Scientist: The target is an Lcl C-terminal domain-containing protein from a marine sediment metagenome: MEFNKHIFSRGLPKTGQETEYVAGDDGTYQAGWWLRRTIANNRTRFIVKTIGGDVVVFDRATGLCWAGDGNEVGCNNGATITWPNALTYALALDFAGFKDWRVPNLIELLSICNYAVTSPAIKEPPFANTVEDFYFTSTTYIVATAKVWAISFDIGMTGQIAKSILRYLRCVRNGV

The starting minibinder is: QSEEEMQQEEMQKGYRELRKYFEENKSSDPKENADDEQILEDLALAIQEGDFDDFMEIMEIVKQF

Structure prediction before any mutation:
Amino acid sequence: MEFNKHIFSRGLPKTGQETEYVAGDDGTYQAGWWLRRTIANNRTRFIVKTIGGDVVVFDRATGLCWAGDGNEVGCNNGATITWPNALTYALALDFAGFKDWRVPNLIELLSICNYAVTSPAIKEPPFANTVEDFYFTSTTYIVATAKVWAISFDIGMTGQIAKSILRYLRCVRNGV
Amino acid sequence: QSEEEMQQEEMQKGYRELRKYFEENKSSDPKENADDEQILEDLALAIQEGDFDDFMEIMEIVKQF
Repeated sequence: MEFNKHIFSRGLPKTGQETEYVAGDDGTYQAGWWLRRTIANNRTRFIVKTIGGDVVVFDRATGLCWAGDGNEVGCNNGATITWPNALTYALALDFAGFKDWRVPNLIELLSICNYAVTSPAIKEPPFANTVEDFYFTSTTYIVATAKVWAISFDIGMTGQIAKSILRYLRCVRNGV
Repeated sequence: QSEEEMQQEEMQKGYRELRKYFEENKSSDPKENADDEQILEDLALAIQEGDFDDFMEIMEIVKQF
């Protein structure tokens, strides 16, 4: 049976898996981001721009614009921060000439995980200097509202982290 | 002139104009210049494939700079 590769998933990125472990799995279909109805999908997903030394990453799959380098001001200089301070930090952030930065929600942050690699589970390039630990989302954990959902870029795992604990930040904004 | 021919002309014009802009605004930081070259390569691929939607999406992103 011939499988149709590169199955389009409206509004969702690919996971990054390309290896077929069993026929019909994600390596077969590689479902996700493909907005047009023409040619095969060897397109660049991430457009990188360095503006005055500040690296931003436009994700064509989601229309989001990310602070790209984990050691830059867009990611709190690679330092940890509490959740309430992360919210304030992002709202005050002027980075790469943009002022509309925010803490990503759970779905947004999950969208830049790369499940074909570990340590860190993210595409490098363009996401340089990503720490292999939890990054905050803006999404409160409904079971215990003193906690938020977070993503560990060691293996792309979700978890719940107390709002009072120091963890990492990668800011996002609406891009296009 | 067909729609495809008009789109090719628009893409080639947009590419030439952006390339000229990047040449006129080269940074002393080689990283910034490398980013611009990659954008031009992505646009060139869209032109080669006749993919107007891809070209226009990339240009919309570039307009934010």

All structures and binding changes here are computed predictions, not experimental observations.

What happens with E32Y and D36G in the binder?

Colleague: The variant ranks lower than the starting design, which stays the current lead. Binder E32 touched target T50 and hydrogen-bonded to the G52 backbone, while D36 formed a salt bridge with target K49. The variant has no reliable pose. Glycine removes that charge pair and may loosen helix 2, though either mutation could be responsible.

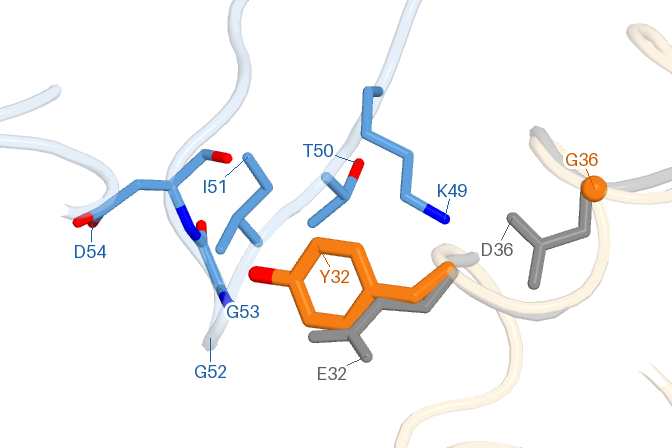
E32Y and D36G are overlaid on the earlier pose near target K49, T50 and G52, with old side chains gray, new ones orange and target residues blue. Here and below, any dashes link polar atoms that lie close in one sampled model; some don't hold up in repeat predictions, and the text doesn't count them.

Scientist: What about D35P, D51S, I58V and E60D?

Colleague: Together they are predicted to diminish binding. Proline in helix 2 keeps contact with target V48 but loses the aspartate's hydrogen bonds to T50. Serine gives up salt bridges to target R36 and R43, valine reaches I47 but no longer R60, and D60 loses a faint touch on V176. The pose also shifts, so blame is hard to assign.

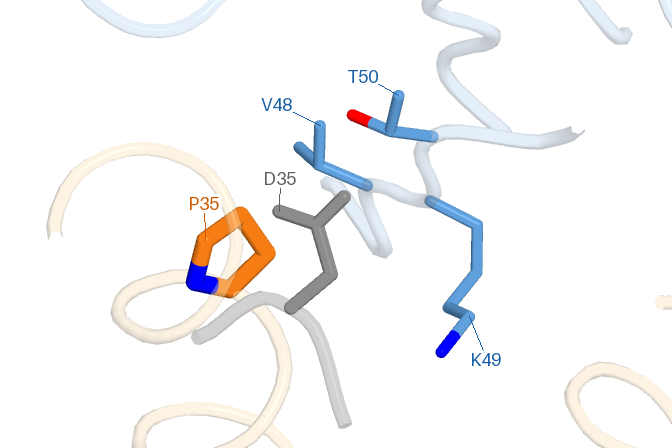
D35P is shown with target V48, K49 and T50.

Scientist: And D42Y with L45E, both in helix 2?

Colleague: That pair is computed to be favorable and becomes the current lead. Binder D42 hydrogen-bonded to target T44, whereas tyrosine lies against both T44 and I47. L45 had no stable contact, but glutamate pairs with target R43, which binder D51 and D54 release. Covering the hydrophobic I47 with a ring may help, although the mutations are not separated.

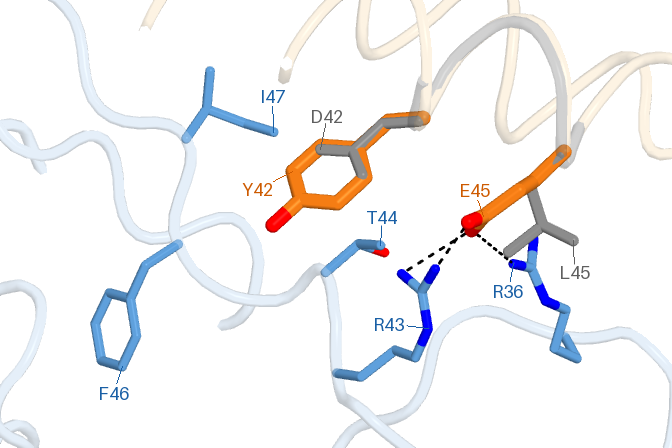
D42Y and L45E are shown with target R43, T44 and I47.

Scientist: How do E32D, Y42R, E49D and F65Y fare?

Colleague: They rank far lower, with no dependable pose. Arginine replaces the ring on target T44 and I47 and brings positive charge toward an arginine-rich surface. Binder F65 lay against target K49, I51, V56 and F98, where an added hydroxyl might fit poorly. Both explanations are tentative.

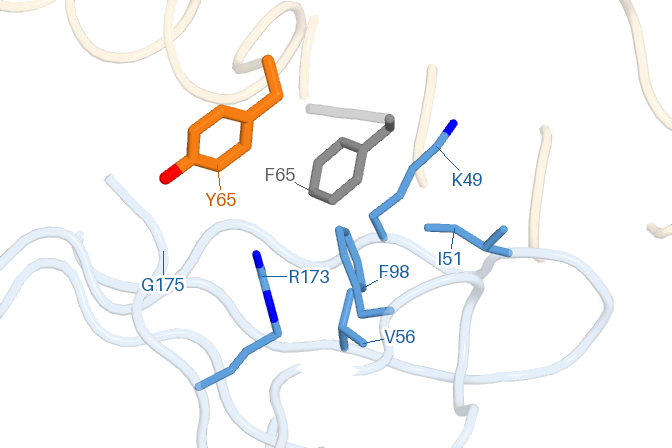
F65Y is overlaid on the earlier pose near target K49, I51, V56 and F98.

Scientist: What does E57D do alone?

Colleague: It is predicted to boost binding, and the current lead adopts it. Both acids in this helix 3 position form a salt bridge with target R60. Elsewhere, binder E32 trades target G52 for K49, Q64 settles against G175, and F65 leaves I51 and F98. The shorter side chain may seat the helix differently, but the contacts offer no clear explanation.

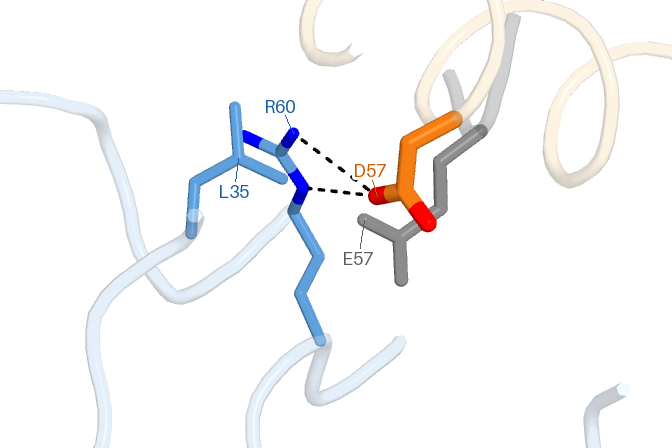
E57D is shown with target L35 and R60.

Scientist: Suppose we combine Y42H, D54E, Q64E and F65K.

Colleague: The set is computed to be strongly unfavorable, and its placement is uncertain. Binder D54 touched target L35 and paired with R60, Q64 met F58 and the G175 backbone, and F65 rested on K49 and F58. Glutamate cannot donate glutamine's hydrogen bond, and lysine puts a positive charge near target K49. Either could hurt, as could the smaller ring at binder position 42.

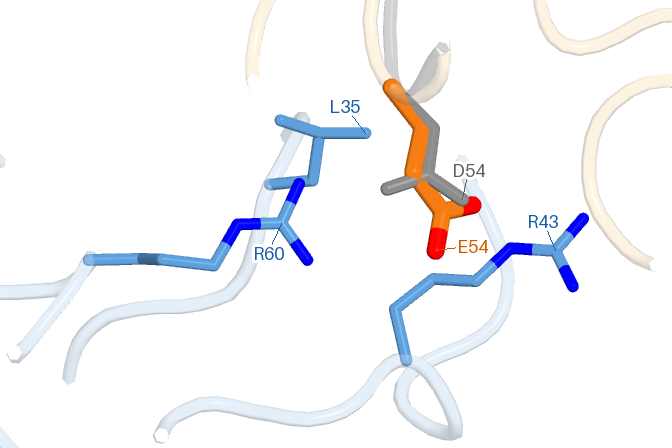
D54E is overlaid on the earlier pose near target L35, R43 and R60.

Scientist: And D53T, Q64Y and F65E?

Colleague: This variant also ranks far lower and lacks a trustworthy pose. Binder D53 had no lasting contact, so suspicion falls on the other mutations. They replace the amide bonded to target G175 and put a charge where a ring met F58.

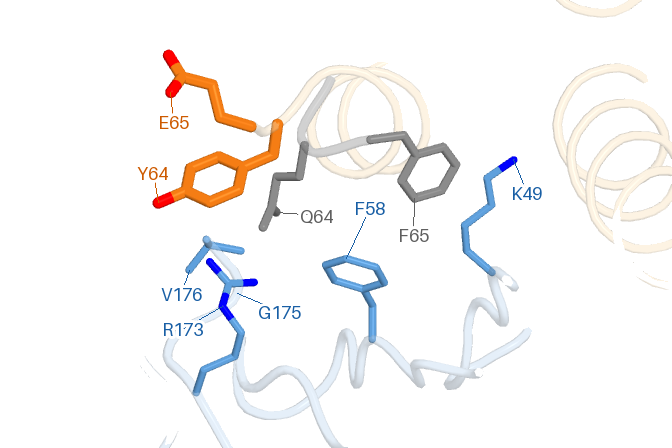
Q64Y and F65E are overlaid on the earlier pose near target K49, F58 and G175.

Scientist: What comes of I39A and D51S?

Colleague: They are predicted to diminish binding. Binder I39 rested on target I47, which alanine no longer reaches, and serine loses D51's slight contact with L35. Binder Q64 also lets go of target G175. Lost hydrophobic cover on I47 is a plausible cause.

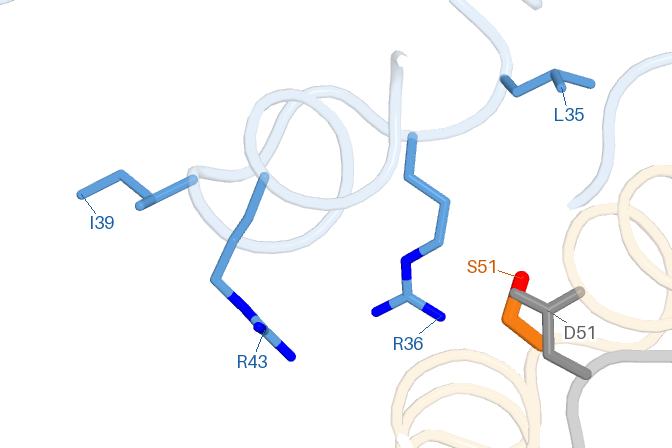
D51S is shown with target L35, R36, I39 and R43.

Scientist: How about Q12K, Q38N and I61W?

Colleague: These rank higher and all enter the current lead. Binder positions 12 and 38 make no stable target contact before or after. I61 in helix 3 touched target I47, F58 and R60, while tryptophan spreads across I47, K49, V56, F58, C65 and G175. The pose shifts, with binder E45 pairing with target R60 as D57 releases it. The broad ring probably fills this largely hydrophobic patch better.

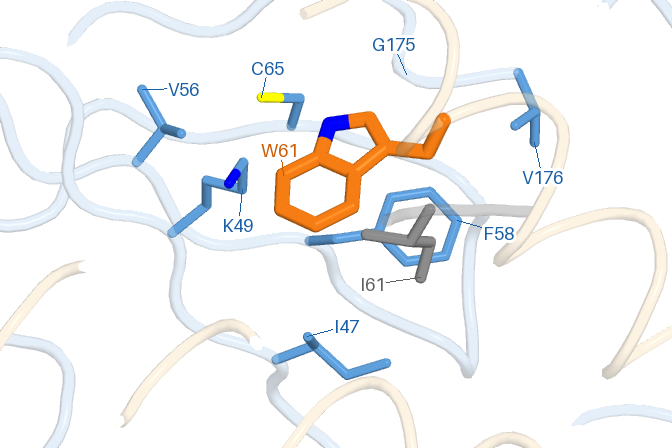
I61W is shown with target I47, K49, V56, F58, C65 and G175.

Scientist: What if we lengthen two acids, with D53E and D54E?

Colleague: That is computed to be highly unfavorable. Binder E53 gains a salt bridge to target R36, and E54 retains the one to R60. However, binder E45 loses R60, and both W61 and F65 lose target V56. Disturbed packing may outweigh the new charge pairs, though the contacts hardly explain so large a drop.

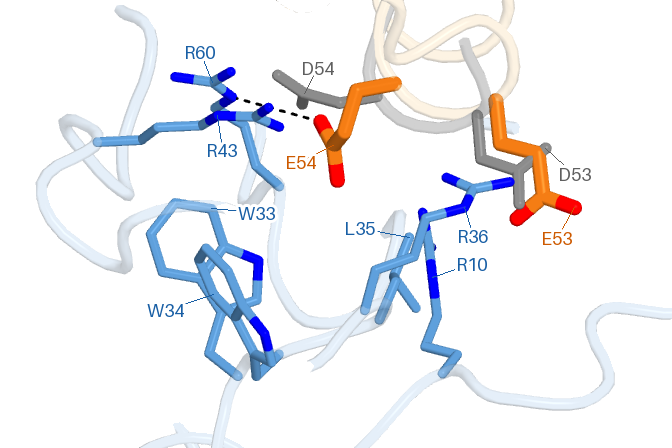
D53E and D54E are shown with target R36, R43 and R60.

Scientist: Where do L18I, K20E, E32L and D53S land?

Colleague: They rank higher, giving a new current lead. Binder positions 18, 20 and 53 have no persistent target contact either way. In the loop, leucine only grazes target K49, giving up E32's contacts with T50 and G52. Yet the binder's K31 backbone now hydrogen-bonds to target K49, and N33 to the T50 backbone. The loop may fit that strand better, but no single mutation can take the credit.

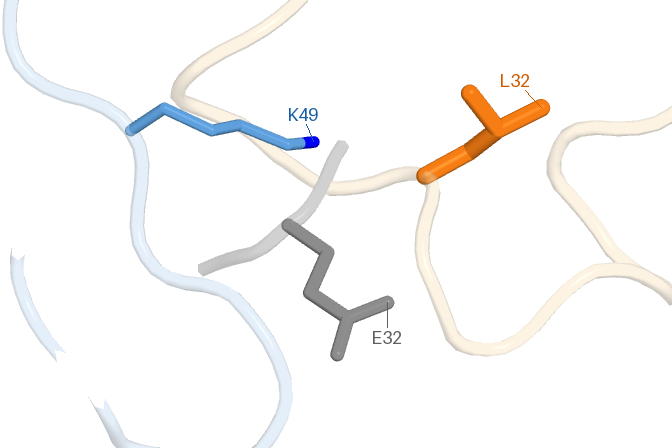
E32L is shown near target K49, with the old binder overlaid on the new pose.

Scientist: And K31R, E45D, S53D and W61I?

Colleague: They are predicted to diminish binding sharply. Binder R31 keeps the backbone bond to target K49, and position 53 still makes no stable contact. The shorter D45 loses the salt bridge to target R60, and isoleucine gives up K49, V56, C65 and G175 as the pose moves. Both losses probably matter.

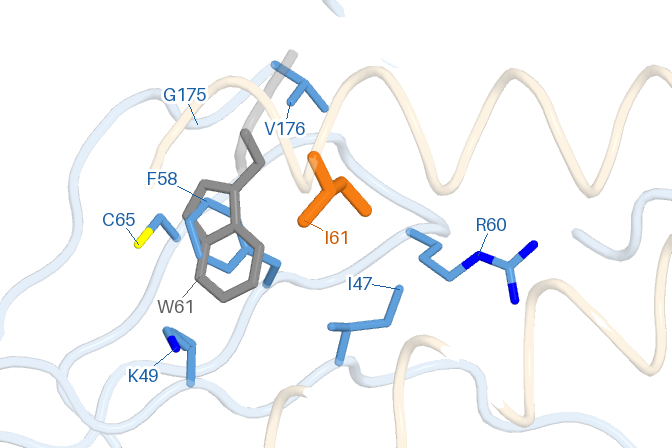
W61I is shown with target I47, K49, F58, R60, C65 and G175.

Scientist: What is the effect of I39F, Y42Q and Q48D in helix 2?

Colleague: The variant ranks much lower. Binder F39 and Q42 still touch target I47, but Q42 misses T44, and D48 loses a marginal contact with the target's I39. Binder W61 also leaves target K49. These modest losses only partly explain the result, and poorer shape matching around I47 may contribute.

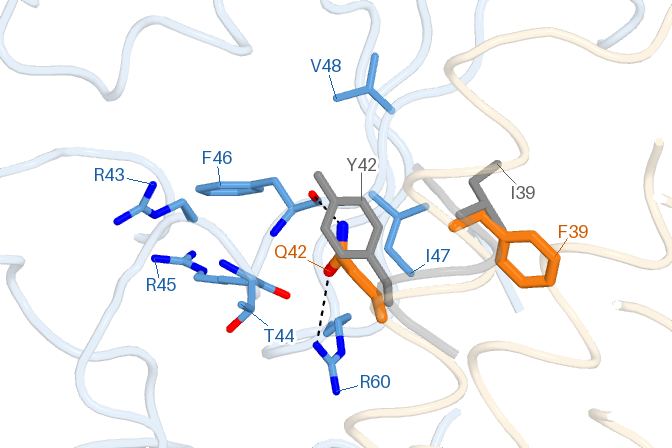
Y42Q and I39F are shown with target T44 and I47.

Scientist: What about W61M by itself?

Colleague: It is computed to be unfavorable. Methionine retains target I47 and F58 but loses K49, V56, C65 and G175. This isolates binder position 61 and suggests that a flexible hydrophobic chain cannot match tryptophan's broad surface.

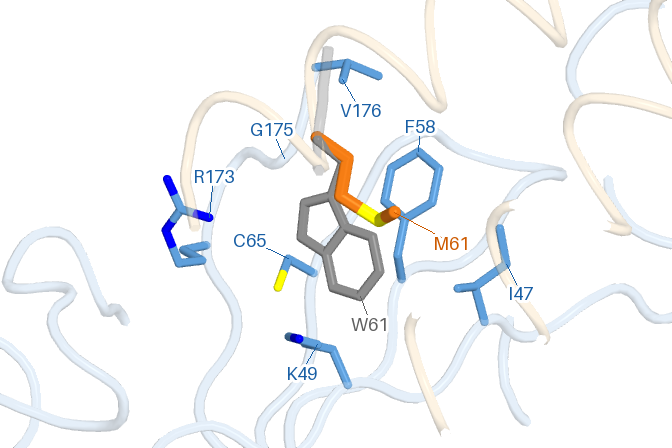
W61M is shown with target I47, K49, F58, C65 and G175.

Scientist: How do Y42F, E45S, E60I and Q64F compare?

Colleague: They rank far below the current lead, with no credible pose. The binder loses the Y42 hydroxyl, the E45 charge that paired with target R60, and the Q64 amide that bonded to R173 and G175. The acid resting on target V176 is replaced too. The lost polar interactions are likely suspects.

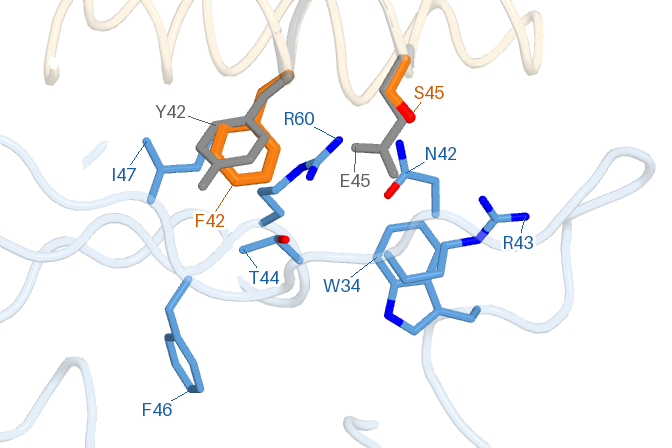
Y42F and E45S are overlaid on the earlier pose near target N42, T44, I47 and R60.

Scientist: And N33A, W61Y and Q64E?

Colleague: Predicted binding is greatly diminished, and the pose is uncertain. Alanine cannot make the side-chain hydrogen bond to target T50 that asparagine can, tyrosine offers less surface than tryptophan, and glutamate lacks the donor for target G175. Their separate effects are unknown.

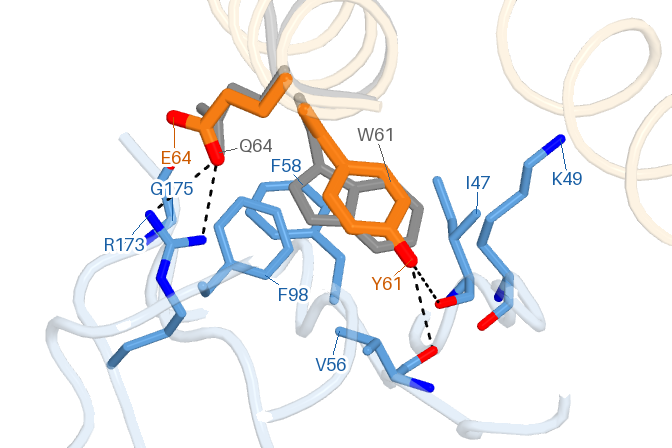
W61Y and Q64E are shown with target I47, F58, F98, R173 and G175.

Scientist: Which design comes out best overall?

Colleague: The one carrying Q12K, L18I, K20E, E32L, Q38N, D42Y, L45E, D53S, E57D and I61W. It ranks far higher than the start, with a confidently predicted interface: QSEEEMQQEEMKKGYREIREYFEENKSSDPKLNADDENILEYLAEAIQEGDFSDFMDIMEWVKQF

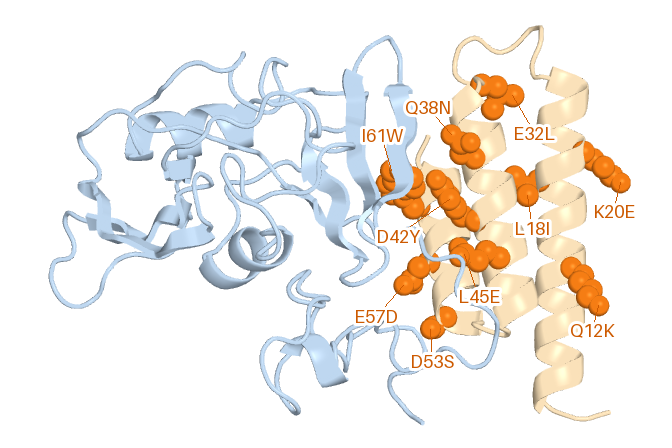
The final complex shows the target in pale blue, the binder in pale orange and the mutated side chains as orange spheres.

Scientist: So what does this target want from a binder?

Colleague: The predictions favor a hydrophobic center with polar contacts around it. The clearest preference is tryptophan at binder position 61, covering target I47, V56, F58 and C65. Binder I39, Y42 and I58 add cover on I47, and F65 lies against target K49 and I51.

Around that center, binder K31, N33 and D35 hydrogen-bond to the target strand at K49 and T50, and the Q64 amide bonds to R173 and G175. Binder acids meet target bases: D36 with K49, D51 with R36, and E45 and D54 with R60. Aspartate is also preferred to glutamate at binder position 57.

The predictions argue against shrinking W61. More tentatively, because those mutations come in groups, they disfavor replacing Y42, Q64 or F65, putting proline or glycine in helix 2, and lengthening acids at 53 and 54, even when that adds salt bridges.